Client: The target is a ChrR-like cupin domain-containing protein from unclassified Candidatus Rokubacteria: MTDTPPSLFVDVAGRPWQERRPGIHWKVLWEEGDRRAVLMRYAPGAAIPRHRHLGDEQIFVLEGSVTDDTGTCTRGNYARRPPGCVHAVVSPGGALVLAIMTGGTEPVETVARDARHR

The starting binder is this nanobody, numbered sequentially along its chain: QVQLQESGGGLVQAGGSLRLSCAASGTTERPTFSGWYRQAPGKEREFVATIDKNGIIEYADSVKGRFTISRDNAKNTVYLQMNSLKPEDTAVYYCAVYFIPRGSPVSVETYWGQGTQVTVSS

This is the structural model for those sequences.
Amino acid sequence: MTDTPPSLFVDVAGRPWQERRPGIHWKVLWEEGDRRAVLMRYAPGAAIPRHRHLGDEQIFVLEGSVTDDTGTCTRGNYARRPPGCVHAVVSPGGALVLAIMTGGTEPVETVARDARHR
Amino acid sequence: QVQLQESGGGLVQAGGSLRLSCAASGTTERPTFSGWYRQAPGKEREFVATIDKNGIIEYADSVKGRFTISRDNAKNTVYLQMNSLKPEDTAVYYCAVYFIPRGSPVSVETYWGQGTQVTVSS
Repeated sequence: MTDTPPSLFVDVAGRPWQERRPGIHWKVLWEEGDRRAVLMRYAPGAAIPRHRHLGDEQIFVLEGSVTDDTGTCTRGNYARRPPGCVHAVVSPGGALVLAIMTGGTEPVETVARDARHR
Repeated sequence: QVQLQESGGGLVQAGGSLRLSCAASGTTERPTFSGWYRQAPGKEREFVATIDKNGIIEYADSVKGRFTISRDNAKNTVYLQMNSLKPEDTAVYYCAVYFIPRGSPVSVETYWGQGTQVTVSS
């Protein structure tokens, strides 16, 4: 009988929170190459500026909600960010989110709202 | 310039009700979401309620069942109906609106009102 890779079990409570940006922390649950699963915590009002997903991201919201320009994903619901997706995300009341992703993201240049309107 | 004006605050006895309003001016664009936050003396500002442009609503646990957020798009106004008020609801209440860009280089923009005092006496 050949050995097969075992299941990975993670003690999430035992992992430290790491700050990703103001008001947003995460725990890396596992990571292999450009793929990873993270638990993300948003403080109320915390935002991720406009960015492009280079690979796929799948999220499941455990608490609270996250909102982008097209909609809100609330507790118990799922959202997918396919490769090439460009958006900004805000959590109005804070959130706890499981995210599974490949390829990461890159920032996208933005212009202030007032500079756009004359 | 987007400007927000809260109104409807005041002094009320415990168990009473107040209705806050937040009127937006300086834009015809609908916010991605609008919400209410509050700050009591010596404490950090805390989330109260939010409503997004699709009608998805979220409340803080401390107010769920007592407070109701709603909006009137024609008047560009968001409301917070506060029932069964408690002394611990005493705070300055702020409305906020967020614009999250769609396919545009515009950054996320947040606008805040100047606040309205709510005082709940026992």

Consultant: Each verdict on binding comes from a predicted complex, so structures and outcomes alike are computed, not measured.

Client: Does D52Y make the nanobody less effective at binding the target?

Consultant: Yes, it is predicted to be less effective, so the starting design remains the reference. Asp52 in CDR2 hydrogen-bonds to target Thr72. Tyrosine only rests against that residue and bonds to target Thr67 instead, while binder Phe33, Ile56 and Glu58 each lose some packing. The ring probably crowds a site suited to a short polar group.

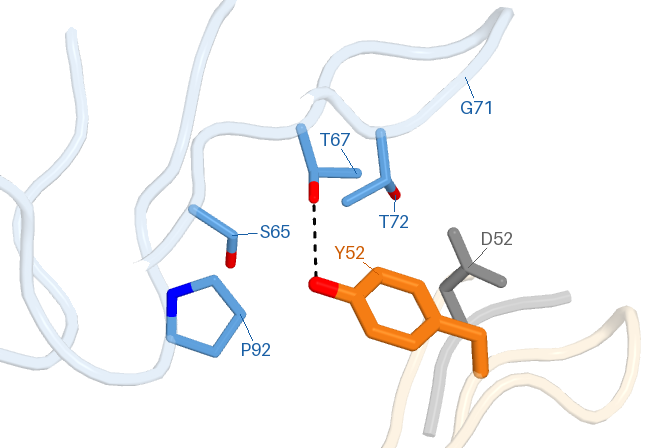
D52Y with the old side chain in gray, the new one in orange, and target residues, including Thr67 and Thr72, in blue. Throughout, dashed lines are the polar contacts of just the one model drawn; the text counts only contacts that most of the models share.

Client: Is binding worse or better with F33L/E58D?

Consultant: Better, by prediction, and this becomes the reference. In CDR1, Leu33 keeps phenylalanine's contacts with target Thr67 and Pro92 but lets go of Val90. In CDR2, Asp58 retains the hydrogen bond to target Ser65 and lies against it in place of Gly64. Binder Asp52 adds a bond to the backbone of target Thr72, and binder Tyr98 reaches target Pro92. Smaller side chains may let their neighbors settle in, though neither mutation can be credited alone.

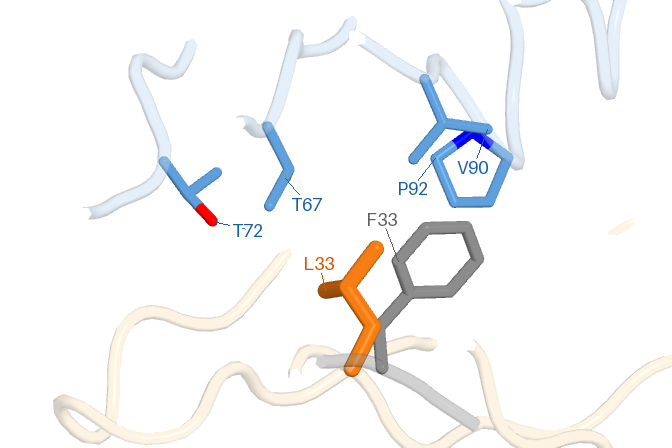
F33L beside target Thr67, Val90 and Pro92.

Client: If we introduce T110V, should we expect the binder to improve?

Consultant: Yes, improvement is expected, and the mutation is carried forward. Neither threonine nor valine at this CDR3 position makes a lasting contact with the target, so the contacts do not explain the gain.

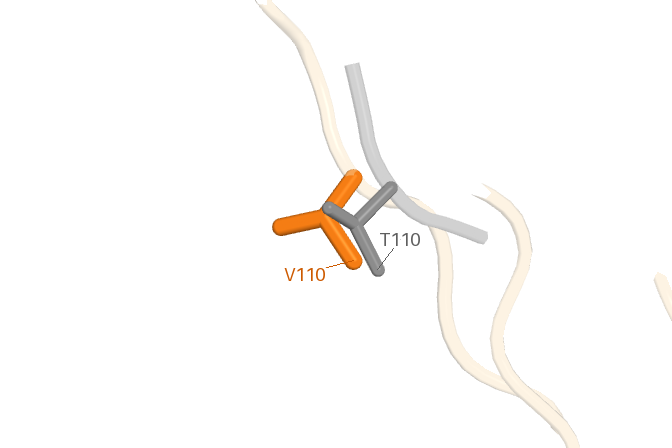
T110V, with no target residue near enough to draw.

Client: How does L33V affect affinity?

Consultant: It has no discernible effect on predicted affinity, and Leu33 stays. Valine meets target Thr67 and Pro92 as leucine does, so a smaller aliphatic group seems sufficient.

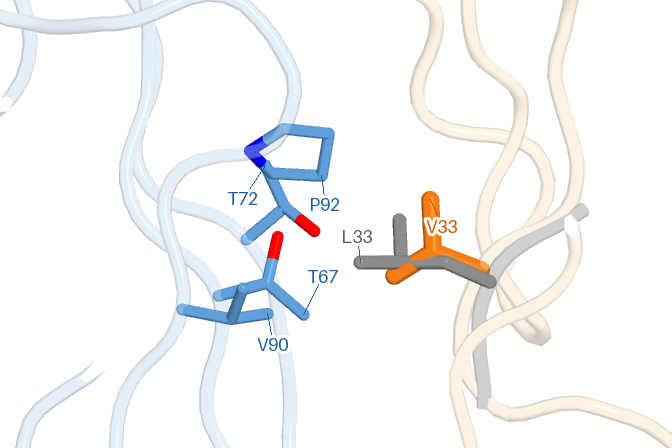
L33V beside target Thr67 and Pro92.

Client: Would you call I56V better, worse or a tie?

Consultant: A predicted tie, leaving Ile56 in place. Both side chains lean on target Thr72 from CDR2, which suggests that isoleucine's extra carbon adds little.

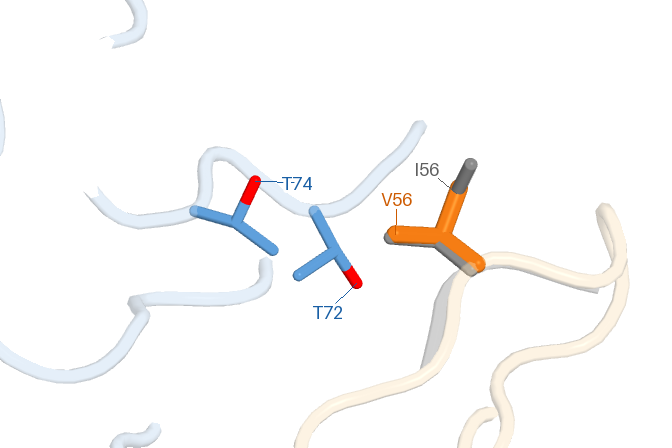
I56V near target Thr72 and Thr74.

Client: Does P105R/V106D make the binder less effective?

Consultant: No, it is modelled as about equally effective, and the reference stands. In CDR3, Pro105 has a backbone hydrogen bond with target Val111, and Val106 touches target Arg113 and Arg116. Arg105 merely grazes the target, while Asp106 bonds backbone to backbone with target Arg50. Binder Glu29 and Phe99 also release target Arg113 as binder Pro101 finds new packing, so gains and losses may cancel.

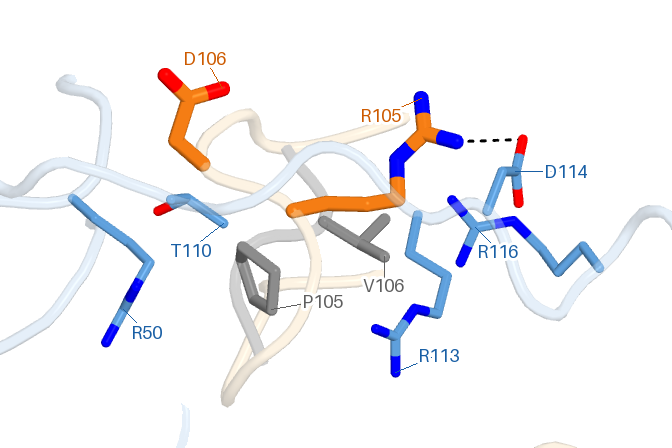
P105R/V106D, with the old binder laid onto the new pose, near target Arg50, Arg113 and Arg116.

Client: Is binding worse or better with F99A/I100A?

Consultant: Far worse in the prediction. In the reference CDR3, Phe99 rests on target Arg113, and Ile100 spans target Thr67, Asp68, Asp69, Ala88 and Val90. The alanines keep almost none of this, and the binder shifts on the target. Lost nonpolar bulk is the likely cause, but this variant cannot divide the blame between the positions.

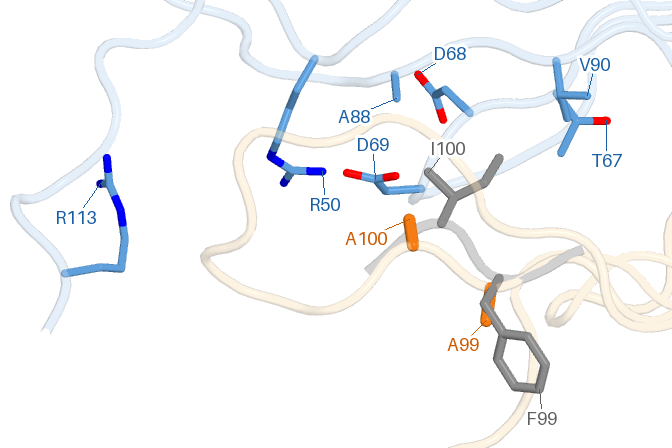
F99A/I100A with target residues including Asp69, Val90 and Arg113.

Client: Should we expect an improvement from I100L?

Consultant: No, expect no meaningful change, so Ile100 is kept. Leucine still covers target Asp68, Asp69 and Val90, trading Thr67 and Ala88 for Val89. The pose moves here too, but a side chain of the same size appears to serve as well.

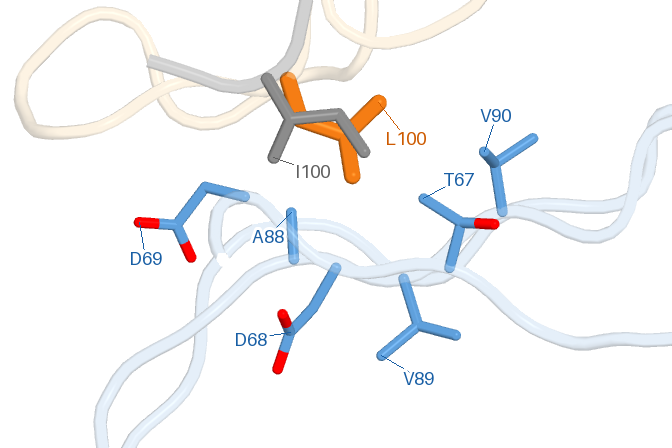
I100L beside target Asp68, Asp69, Val89 and Val90.

Client: What does I100L/V108L do to affinity?

Consultant: Predicted affinity decreases. Leu100 keeps isoleucine's contacts except target Thr67. Also in CDR3, Leu108 presses on target Ala88, which valine only brushes. Since I100L alone is neutral, the larger residue at 108 is the likely problem, by itself or in combination. More contact need not mean a better fit.

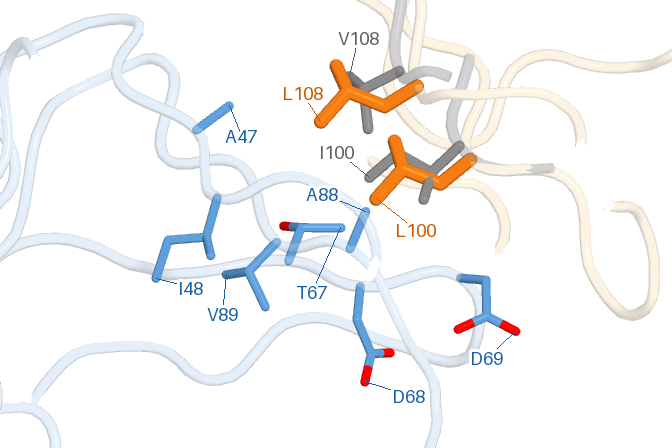
I100L/V108L with target residues including Asp68, Asp69 and Ala88.

Client: Is Y98N better, worse or a tie?

Consultant: Worse, by a large computed margin. Tyr98 in CDR3 lies across target Val90 and Pro92, whereas asparagine hardly reaches Val90. The binder's framework Tyr37 also loses its hydrogen bond to the backbone of target Pro92. A small amide seems a poor substitute for a ring over this nonpolar patch.

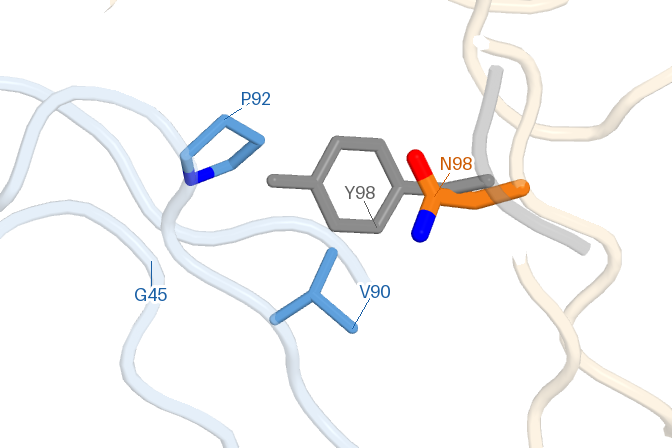
Y98N near target Gly45, Val90 and Pro92.

Client: Does V108N leave the binder less effective?

Consultant: Yes, it is predicted to be much less effective. Valine skims target Ala88, and asparagine skims Ala88 and Val90, so direct contacts say little. Elsewhere, binder Tyr37 and Glu109 lose hydrogen bonds to the target backbone. Given the earlier leucine variant, position 108 may need to be both compact and nonpolar.

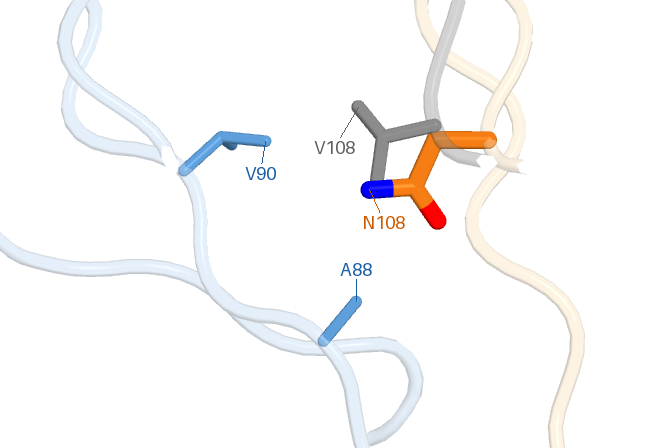
V108N near target Ala88 and Val90.

Client: Is binding worse or better with L33I?

Consultant: Neither; predicted binding is about the same, and the reference keeps leucine. Isoleucine sits on the same target pair, Thr67 and Pro92, so the branching of the side chain seems unimportant.

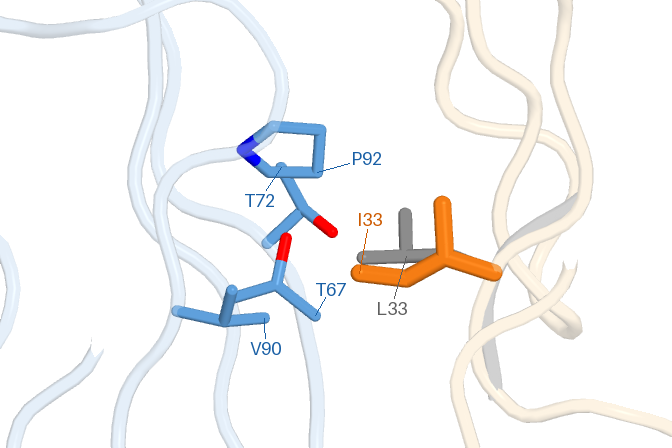
L33I beside target Thr67 and Pro92.

Client: If we introduce E109L, should the binder improve?

Consultant: Yes, improvement is expected, and this is the new reference. Glu109 in CDR3 touches target Arg113 and bonds to its backbone, while leucine has no stable target partner. Binder Glu29 and Phe99 also leave Arg113, and binder Ile100 leaves target Thr67. In exchange, the backbones of binder Pro101 and Val106 bond to target Arg50, and binder Ser107 meets target Pro49. The benefit looks indirect, perhaps from freeing CDR3 to settle against that target loop.

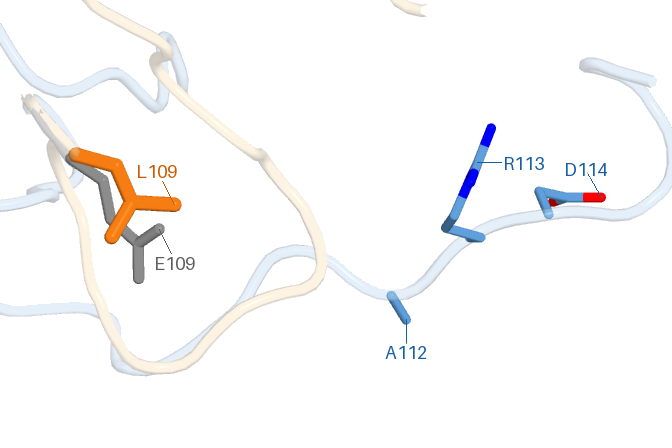
E109L near target Ala112, Arg113 and Asp114.

Client: What is the effect of L33V/I57L on affinity?

Consultant: Nothing discernible in the prediction, so neither mutation is kept. Val33 again preserves the contacts with target Thr67 and Pro92. Position 57 in CDR2 is only just within reach of target Thr74 with either side chain.

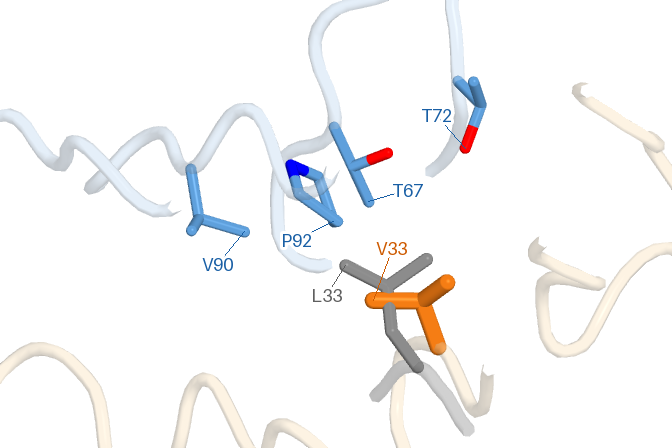
L33V with target Thr67, Thr72, Val90 and Pro92.

Client: How would you tag L33Y: better, worse or tie?

Consultant: Worse, as modelled. Tyrosine adds target Val90 to leucine's Thr67 and Pro92 contacts, but binder Tyr98 loses its hold on Pro92. The starting design with Phe33 shows the same pattern, suggesting that a ring here competes with Tyr98 for room.

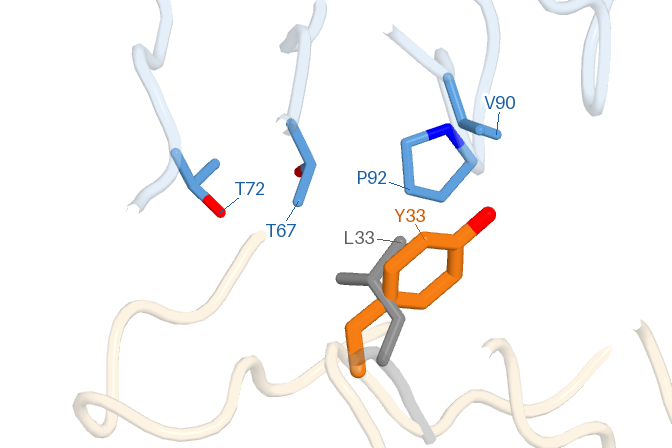
L33Y beside target Thr67, Val90 and Pro92.

Client: Does I56S make the binder less effective?

Consultant: Yes, weaker binding is predicted. Serine scarcely reaches target Thr72, where isoleucine sits snugly, and binder Ser107 loses its packing against target Arg50. As valine is tolerated, position 56 probably needs enough nonpolar surface to cover that threonine.

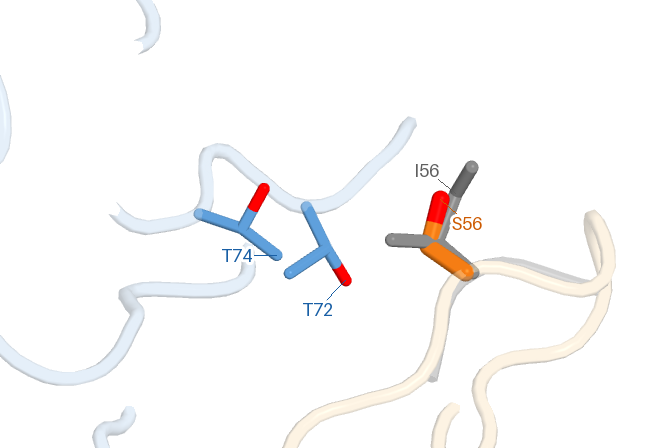
I56S near target Thr72 and Thr74.

Client: Is binding worse or better with S107W?

Consultant: Neither; it is computed to be essentially unchanged, and Ser107 stays. This CDR3 serine touches target Pro49 and Arg50 and bonds to the latter's backbone, while tryptophan keeps only Pro49. The backbones of binder Pro101, Ser104 and Val106 lose their bonds to target Arg50, but binder Ile100 regains target Thr67, Ala88 and Val90. Packing apparently makes up for the hydrogen bonds.

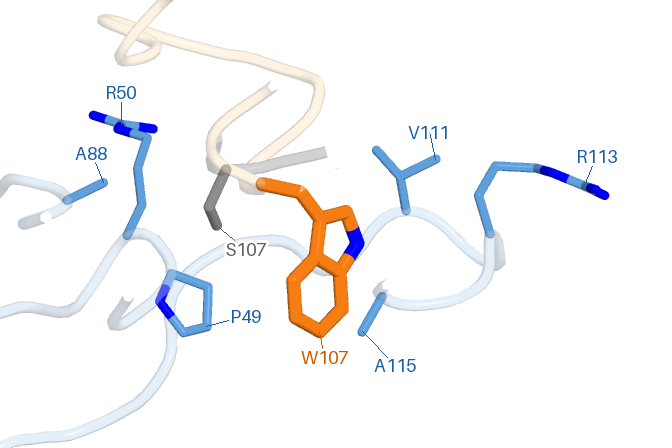
S107W with target residues including Pro49, Arg50 and Ala88.

Client: Should we expect D52I to improve the binder?

Consultant: No, expect a steep decline. Asp52 hydrogen-bonds to both the side chain and the backbone of target Thr72, which an isoleucine side chain cannot do. The variant cannot be placed reliably on the target, so there are no new contacts to interpret. Together with D52Y, it suggests that these bonds anchor CDR2.

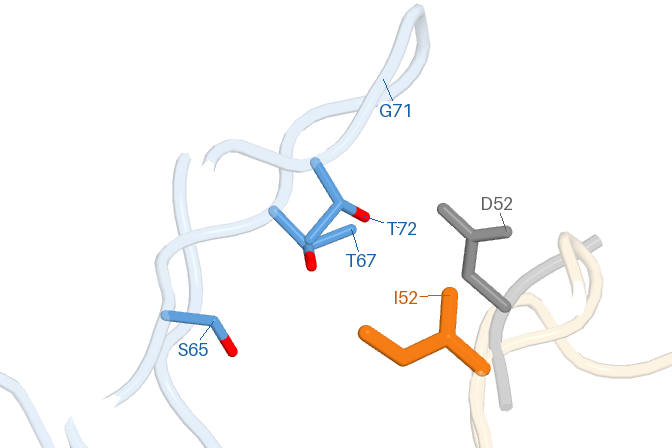
D52I near target Ser65, Thr67, Gly71 and Thr72.

Client: How does G103S affect affinity?

Consultant: Predicted affinity shows no discernible change, and the reference keeps glycine. Gly103 in CDR3 brushes target Thr110, while serine brushes target His117 and Arg118. The position seems peripheral either way.

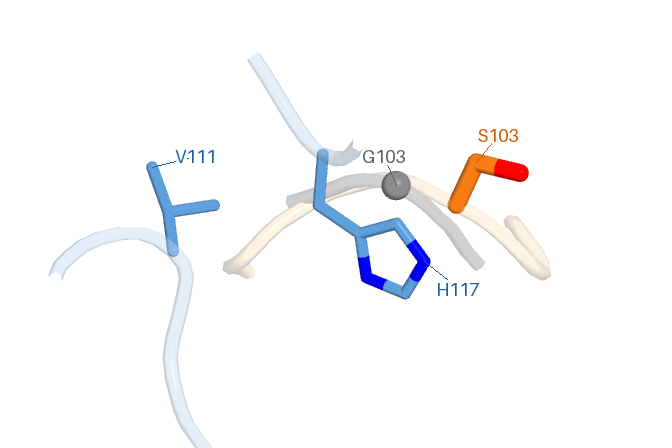
G103S near target Val111 and His117.

Client: Which design is best overall?

Consultant: The one carrying F33L/E58D/E109L/T110V. It has a confidently modelled interface and is predicted to bind far better than the starting design. Its sequence is: QVQLQESGGGLVQAGGSLRLSCAASGTTERPTLSGWYRQAPGKEREFVATIDKNGIIDYADSVKGRFTISRDNAKNTVYLQMNSLKPEDTAVYYCAVYFIPRGSPVSVLVYWGQGTQVTVSS

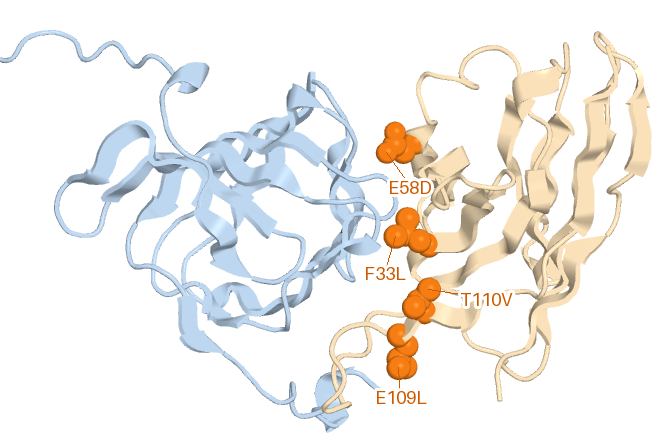
The whole final complex, with the target in pale blue, the binder in pale orange, and side chains that differ from the start as orange spheres.

Client: What does this target want from a binder?

Consultant: The predictions favor well-fitted nonpolar cover for target Val90 and Pro92. On the binder, that means an aromatic Tyr98, a compact Val108, and leucine, valine or isoleucine at 33. Binder Tyr37, Phe47 and Thr50 also surround Pro92, though no variant tests them.

Along the target strands bearing Ser65 and Thr72, they favor short hydrogen-bonding groups on the binder: Asp52 above all, and possibly Asp58, with isoleucine or valine at 56. In CDR3, they favor isoleucine or leucine at 100 against target Asp68 and Asp69. Binder Leu109 and Val110 help without steady target contact, and giving up target Arg113 is tolerated when CDR3 engages target Arg50.

The changes they disfavor in the binder are tyrosine at 33, tyrosine or isoleucine at 52, small polar residues at 56, 98 or 108, alanines at both 99 and 100, and probably extra bulk at 108.